# Mutating a minibinder against glutamate-ammonia-ligase adenylyltransferase

The surface covered by this binder was mostly helical, a strip of methionine, alanine and leucine side chains set among glutamines and charged residues, with loops and a strand at its edges. It belonged to glutamate-ammonia-ligase adenylyltransferase from Gammaproteobacteria.

Target sequence: MDRFTRNYSITLGLILIVFLGWALYEDPLVADLNALLEQDSDVAAYPHRFQVLALHDGVATMSSPRSSDFPVYRALGILFPPLANRAQDNPDLMQAQQDLARVQKRAMAIVLESGKAKRVRWELDRDWLSRHGVQVGL

Starting binder: GAEALRAELQQATDDLFAEYKNQFDDAQRAELIQFAEDSYQAYKAYVAQGPSEEDAERIKKFHLVQFELKTFAV

Computed backbone of the complex, before any changes:
């Protein structure tokens, strides 16, 4: 390998490393908040990972398995396949809805009580949906 | 009856806004208040049909659960 090819390869390797470092960077405050969430037994046991995606101007953006565009019953059908296509007043589905609300509220409380965020904004977890073969419009 | 749901929704709304003072702006607060009112009116209409006590309690619980879920969607 001549010197030009070696130097070119090293330069591309360094550019890739810098790009990957930038792409993988996580704000230390975001990492701290996610560590708190992972330490909580109720949040950690829940099948959907409630996590902080960003923290800007005191607003923590958190992942949610549901939104106005992706209703709770669809999310629960993914999380608990036996509950798919149940009537909305089905007792098992209602219990799962209550459990989701409880754990999501717990996750929000952890972030707010940390003192690192003054408000939580919820965002649909599109990566999670993609891993389950679901594509939500735009 | 129907007034029990309204009272529980009002208490839940008051507790929510007191506990999370900075979480909801005025538009989000108005949306949650309207959702609670819509739930009450729907339940009042349902109770007027004369359902069994068991069915009435189940549908009241349904409305309370939907309100709780709405608080994370606004």
């Amino acid at each position: 390998m001549d010197r030009f090819t070696r130097n070119y390869s090293i330069t591309l390797g360094l550019i890739l490393i810098v790009f990957l470092g930038w792409a993988l960077y996580e704000d230390p405050l975001v990492a701290d908040l996610n560590a708190l969430l992972e330490q909580d037994s109720d949040v950690a046991a829940y099948p959907h990972r409630f996590q902080v995606l960003a923290l800007h101007d005191g607003v923590a953006t958190m992942s949610s398995p549901r939104s106005s565009d992706f209703p709770v019953y669809r999310a629960l059908g993914i999380l608990f396949p036996p509950l798919a296509n149940r009537a909305q007043d089905n007792p098992d589905l209602m219990q799962a809805q209550q459990d989701l609300a409880r754990v999501q509220k717990r996750a929000m409380a952890i972030v707010l009580e940390s003192g690192k965020a003054k408000r939580v904004r919820w965002e649909l977890d599109r990566d999670w949906l993609s891993r389950h073969g679901v594509q939500v419009g735009l | 009856g129907a007034e029990a749901l309204r009272a529980e929704l009002q208490q839940a709304t008051d507790d929510l806004f007191a506990e999370y003072k900075n979480q909801f702006d005025d538009a989000q607060r108005a949306e949650l208040i309207q959702f609670a009112e819509d739930s009450y009116q729907a339940y009042k209409a349902y109770v007027a049909q004369g359902p069994s006590e068991e069915d009435a309690e189940r549908i009241k619980k349904f409305h309370l659960v939907q309100f709780e879920l709405k608080t994370f969607a606004v």

The 74-residue binder laid its third helix along target residues Met94 to Met108, while a loop carrying Tyr20 and Gln23 reached the target's Leu112 and Val120. All structures and effects came from comparing computed models, not from measurement. Each candidate was made by mutating the current lead, initially the starting binder, and was judged against it. Residues numbered above 74 always belong to the target.

## Isoleucine in place of Tyr20

With Ile20, the binder was expected to bind far less tightly. Tyrosine had rested against the target's Lys105, Met108 and Leu112, whereas isoleucine made no lasting contact. The shorter, branched side chain probably could not reach this patch.

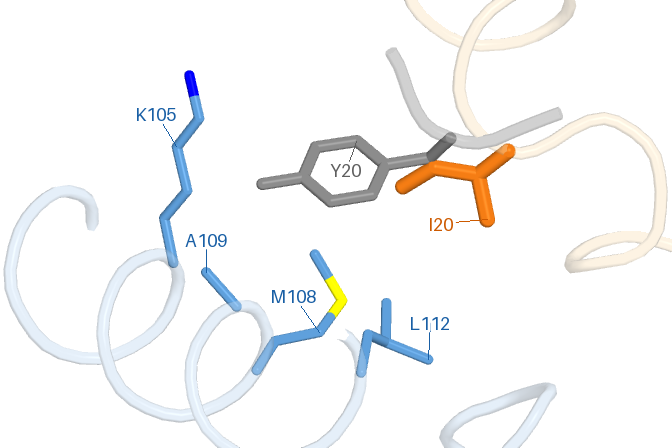
Isoleucine (orange) in place of Tyr20 (gray), with target residues Lys105, Met108 and Leu112 (blue). The close-ups each come from a single predicted structure, whose polar contacts are dashed; only those that persist from model to model count as bonds in the text.

## Phenylalanine, valine, aspartate and lysine in place of Gln23, Arg58, Glu68 and Phe72

This candidate was predicted to be strongly affinity-lowering. It could not be placed reliably on the target, so its contacts offered no explanation. Putting a charge at Phe72's largely nonpolar site was one possible cause.

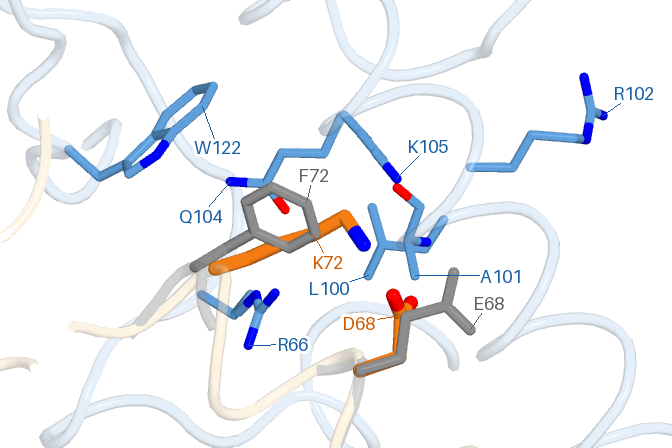
Lys72 and Asp68 overlaid on the earlier pose, near target Ala101, Lys105 and Trp122.

## Methionine, isoleucine and two histidines in place of Tyr20, Gln23, Arg58 and Gln66

With these mutations applied, predicted binding was greatly reduced. The original residues had supplied loop packing, hydrogen bonds and a salt bridge to Asp89. No dependable binding mode emerged, and no single mutation could be blamed.

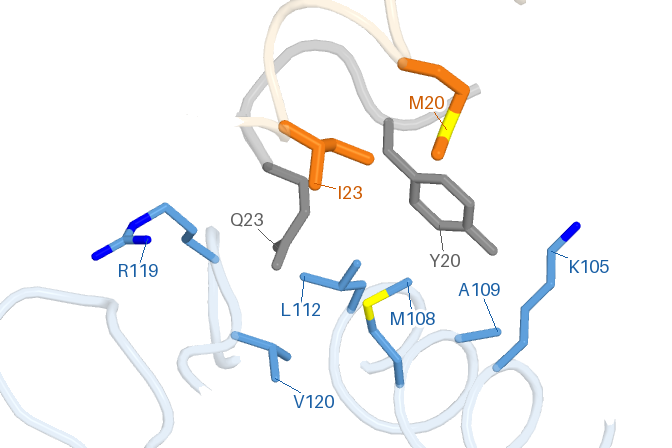
Met20 and Ile23 overlaid on the earlier pose, near target Met108, Leu112 and Val120.

## Serine in place of Lys61

With Ser61, the binder was expected to bind about as tightly. Lysine had leaned on Met94, which serine only grazed, suggesting that this contact mattered little. Lysine was retained.

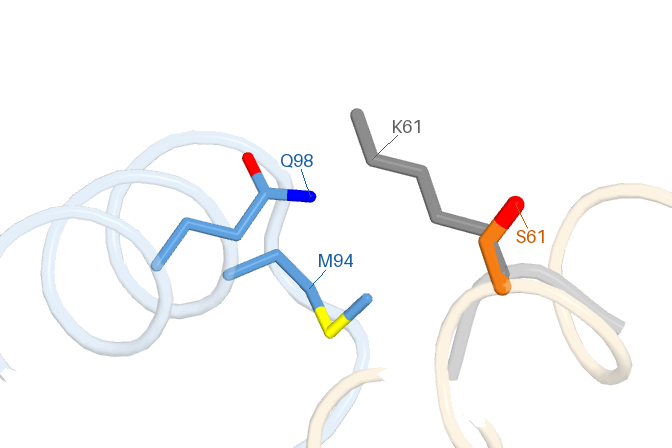
Serine in place of Lys61, beside target Met94 and Gln98.

## Valine in place of Gln23

The Val23 candidate was modelled as affinity-lowering. Glutamine had touched Met108 and Val120 and hydrogen-bonded to the Val120 backbone. Valine, whose side chain cannot form hydrogen bonds, met only Leu112, apparently a poor exchange.

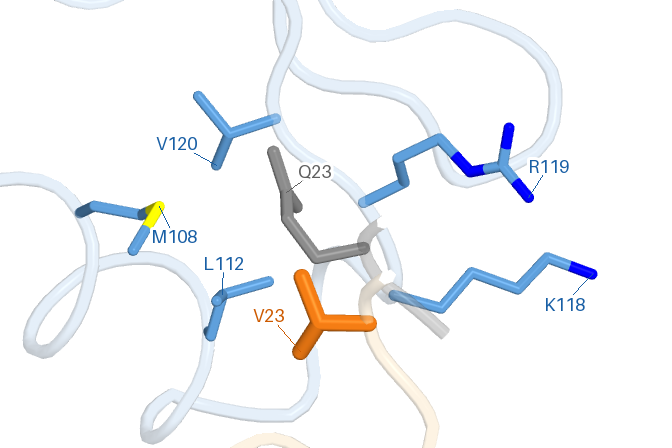
Valine in place of Gln23, beside target Met108, Leu112 and Val120.

## Arginine, tyrosine, tryptophan and tyrosine in place of Glu19, Arg58, Glu68 and Phe72

With this set applied, computed binding fell sharply. Extra aromatic bulk on the third helix may have spoiled the fit, but the pose was too uncertain to tell.

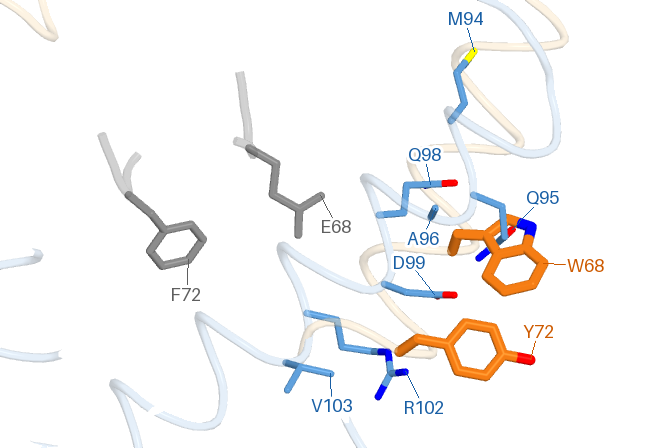
Tyr72 and Trp68 overlaid on the earlier pose, with target Met94, Gln98 and Arg102.

## Phenylalanine in place of Tyr20

With Phe20, the binder was expected to bind more tightly. The ring kept its contacts with Lys105, Met108 and Leu112 and added Ala109. Removing the hydroxyl probably suited this mostly nonpolar patch while preserving the reach that isoleucine lacked. This candidate became the current lead.

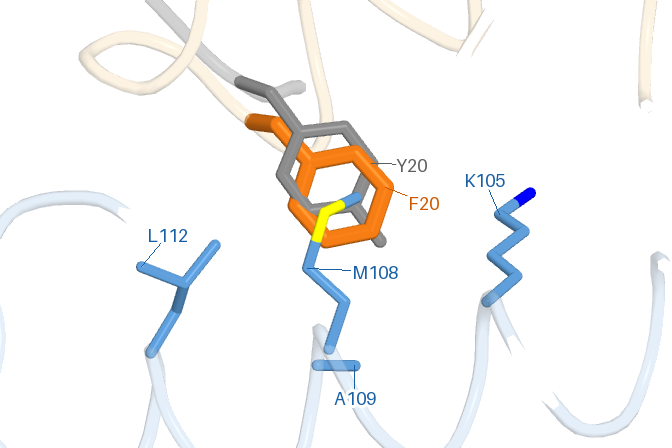
Phenylalanine in place of Tyr20, beside target Lys105, Met108, Ala109 and Leu112.

## Tryptophan in place of Gln23

The Trp23 candidate was predicted to be strongly affinity-lowering. Tryptophan still hydrogen-bonded to the Val120 backbone and lay against Met108, Leu112, Arg119 and Val120. However, the binder's Leu69 lost touch with Leu100 and Ala101, and its Lys61 lost a hydrogen bond to Gln98. Accommodating the large ring may have displaced the third helix.

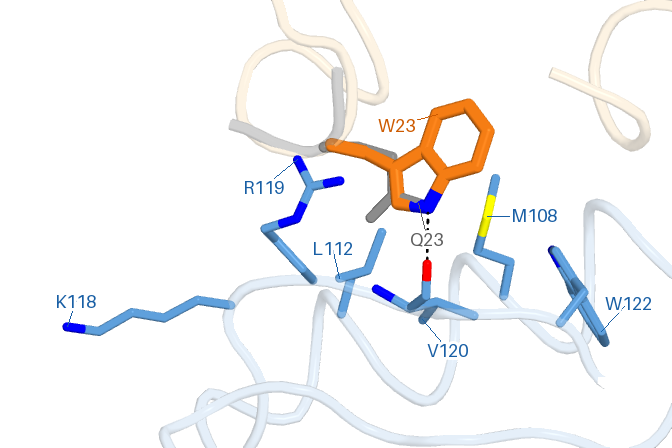
Tryptophan in place of Gln23, beside target Met108, Leu112, Arg119 and Val120.

## Aspartate in place of Ala73

With Asp73 introduced, predicted binding was enhanced. Alanine had only brushed the target's Arg66, whereas aspartate formed a salt bridge with it, the likely source of the gain. The binder's Leu69 also settled against that arginine. Asp73 joined Phe20 in the current lead.

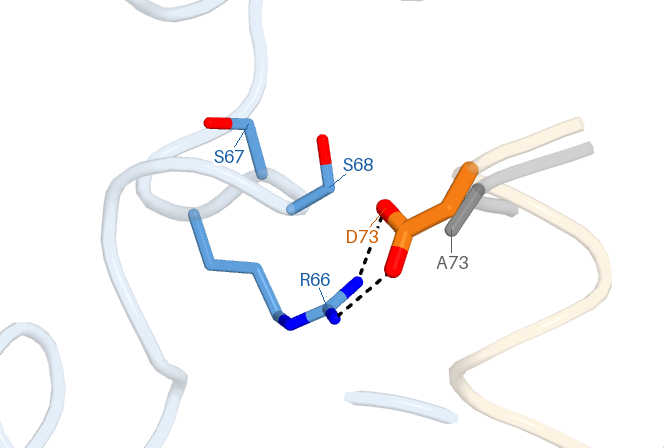
Aspartate in place of Ala73, beside target Arg66, Ser67 and Ser68.

## Lysine, tyrosine, alanine and asparagine in place of Glu54, His63, Glu68 and Leu69

With these mutations, the binder was expected to bind about as tightly. Positions 54 and 63 made no persistent contact, and position 68 remained marginal. Asn69 gave up leucine's contact with Ala101 but hydrogen-bonded to the target's Arg66 and Gln97 backbone, perhaps an even trade. The set was not adopted.

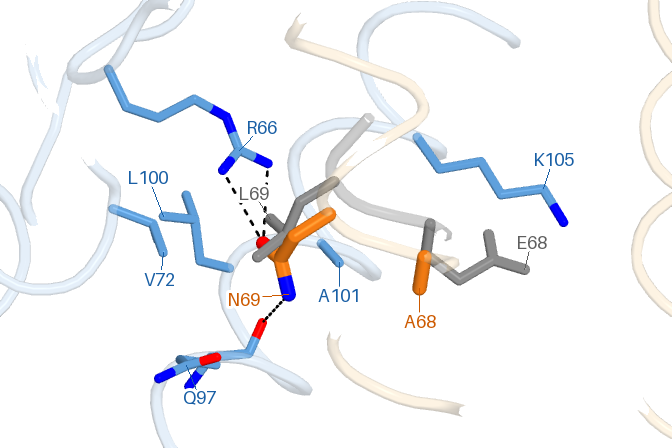
Asn69 and Ala68 in the binder, beside target Arg66, Val72, Gln97 and Ala101.

## Arginine, tyrosine, isoleucine and alanine in place of Glu19, Phe24, Val65 and Glu68

This candidate was modelled as affinity-enhancing. Ile65 kept valine's contacts with Gln97 and Gln98 and, being one carbon larger, also reached Met94. Position 19 switched its salt bridge from Lys105 to Glu113, with a like charge nearby in both cases. Tyr24 and Ala68 only skimmed the target. No mutation could be credited alone, and all four entered the current lead.

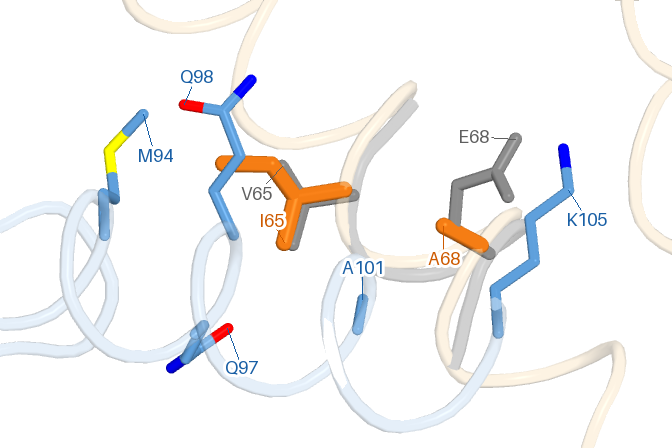
Ile65 and Ala68 in the binder, beside target Met94, Gln97, Gln98 and Ala101.

## Glutamine in place of Leu69

With Gln69 introduced, computed binding was maintained. Like asparagine, glutamine exchanged packing against Ala101 for hydrogen bonds to the target's Arg66 and Gln97 backbone. The site seemed to accept either chemistry, and leucine stayed.

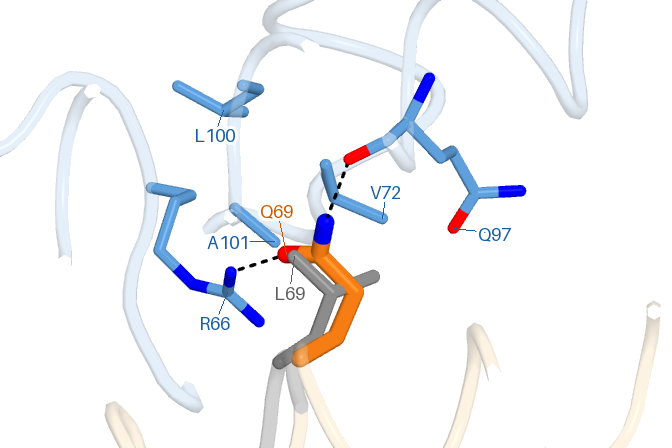
Glutamine in place of Leu69, beside target Arg66, Val72 and Gln97.

## Tyrosine in place of Lys61

With Tyr61, the binder was expected to bind about as tightly. The ring rested on Met94 as lysine had, again suggesting an undemanding position. The current lead was unchanged.

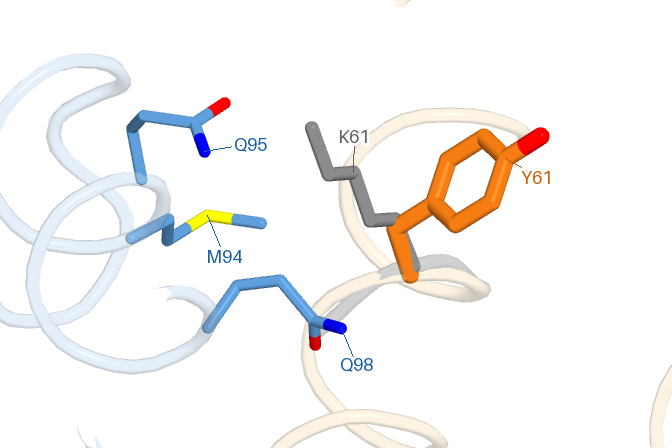
Tyrosine in place of Lys61, beside target Met94, Gln95 and Gln98.

## Isoleucine in place of Gln23

The Ile23 candidate was predicted to be affinity-lowering. Isoleucine contacted Met108, Leu112 and Arg119, and its backbone hydrogen-bonded to that arginine. This apparently did not make up for losing glutamine's packing and hydrogen bond at Val120.

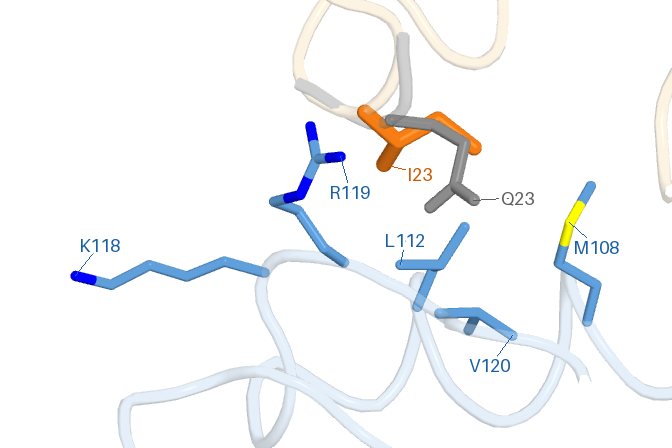
Isoleucine in place of Gln23, beside target Leu112, Arg119 and Val120.

## Phenylalanine in place of Leu69

With Phe69 introduced, predicted binding was maintained. The ring additionally reached Leu100, but the backbone hydrogen bond to the target's Arg66 disappeared, as did the bond from the binder's Gln66 to Gln97. Gains and losses seemed to cancel, and leucine remained.

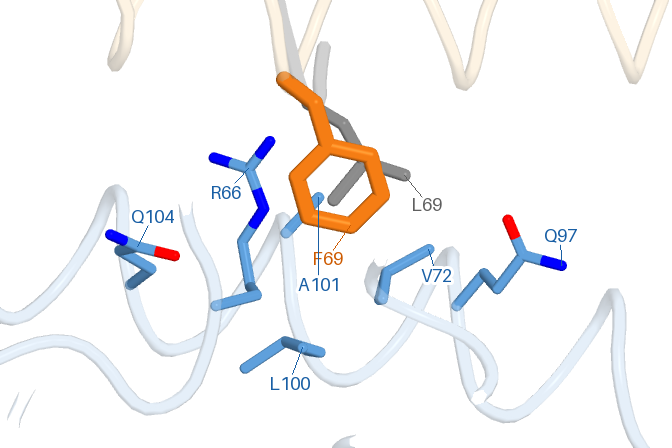
Phenylalanine in place of Leu69, beside target Arg66, Val72 and Leu100.

## Two aspartates, glutamine and alanine in place of Phe20, Asn22, Leu69 and Asp73

With these mutations, the binder was expected to bind far less tightly. Asp20 scarcely met the patch that phenylalanine had covered, and the salt bridges to the target's Arg66 and Glu113 were lost. Since Gln69 alone had been tolerated and position 22 remained peripheral, positions 20 and 73 were the likeliest causes.

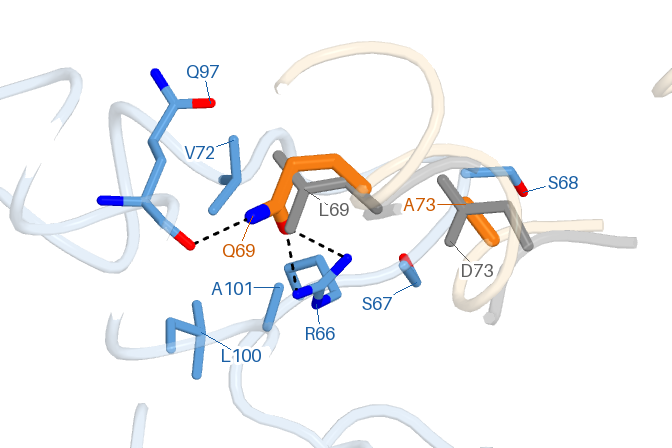
Gln69 and Ala73 in the binder, beside target Arg66, Ser67, Ser68 and Gln97.

## Leucine in place of Phe72

The Leu72 candidate was modelled as affinity-preserving. Leucine retained the contacts with Ala101, Gln104, Lys105 and Trp122 and added Met108, suggesting that a nonpolar side chain sufficed without a ring. The current lead kept phenylalanine.

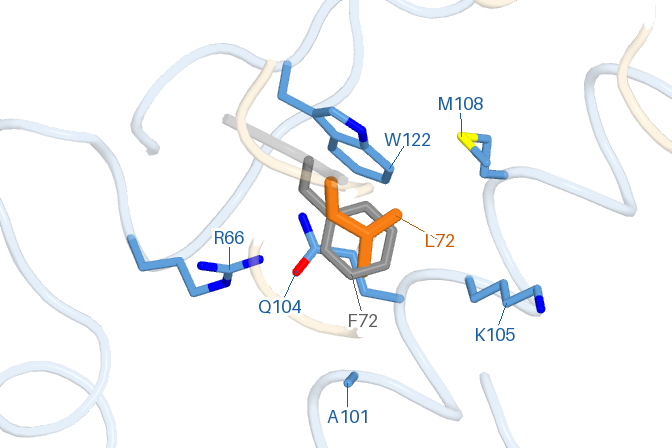
Leucine in place of Phe72, beside target Gln104, Met108 and Trp122.

## Glutamine in place of Ala68

With Gln68 introduced, computed binding was essentially unchanged. Alanine had grazed Ala101, and the longer glutamine merely brushed Ala101 and Lys105. It was not carried forward.

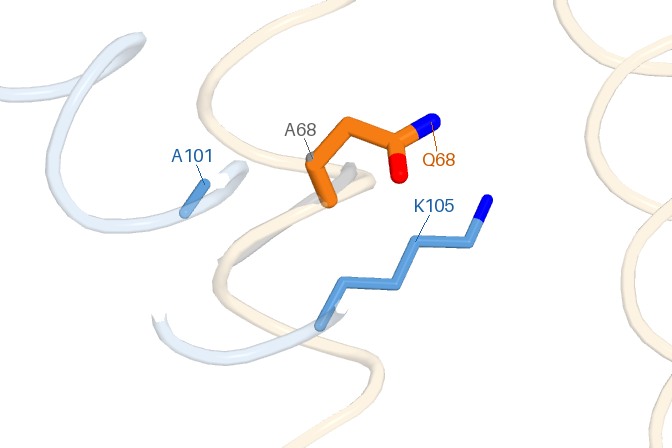
Glutamine in place of Ala68, beside target Ala101 and Lys105.

## Lysine, methionine, alanine and tyrosine in place of Arg19, Gln23, Ile65 and Phe72

With these mutations, the binder was expected to bind far less tightly. Lys19 still paired with Glu113, and Tyr72 added hydrogen bonds to the target's backbone. However, Met23 lost the hydrogen bond to Val120, Ala65 fell short of Met94, and the binder's Arg58 parted from Asp89. These losses probably added up, though their shares could not be separated.

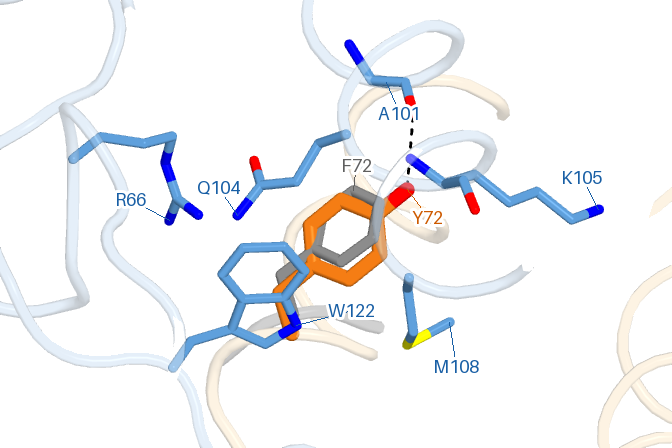
Tyrosine in place of Phe72, beside target Ala101, Lys105 and Trp122.

## The resulting design

The best design carried Arg19, Phe20, Tyr24, Ile65, Ala68 and Asp73. Its interface was modelled with confidence, and its predicted binding was far better than that of the starting binder.

Final binder: GAEALRAELQQATDDLFARFKNQYDDAQRAELIQFAEDSYQAYKAYVAQGPSEEDAERIKKFHLIQFALKTFDV

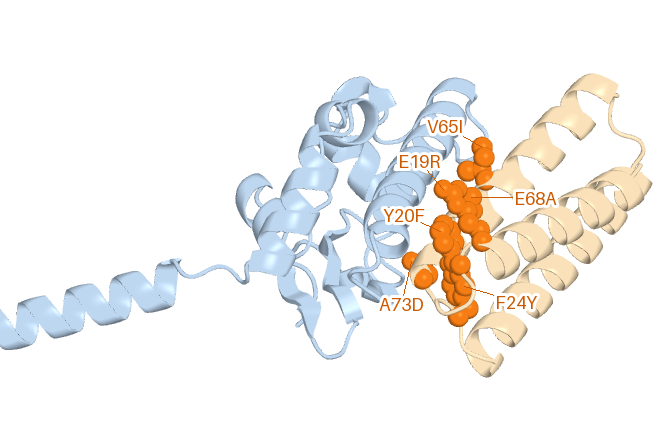
The final complex, with the target pale blue, the binder pale orange and the mutated side chains as orange spheres.

## What the target wanted from a binder

In the binder's loop, the predictions favored a nonpolar aromatic ring at position 20, covering Met108, Ala109 and Leu112. At position 23 they favored glutamine, which hydrogen-bonded to the Val120 backbone without tryptophan's bulk.

On the third helix, they favored aspartate at position 73, opposite the target's Arg66, and accepted phenylalanine or leucine at 72. Isoleucine at 65 and arginine at 19 were supported only as part of a group. The best design also retained Arg58, Phe62 and Gln66, facing the target's Asp89, Met94 and Gln97 respectively, though none was varied alone. Position 69 accepted either hydrophobic or amide side chains, and positions 61 and 68 were permissive.

The predictions argued against isoleucine and probably aspartate at position 20, and against branched or bulky hydrophobic residues at 23, where extra local contacts did not guarantee a better interface.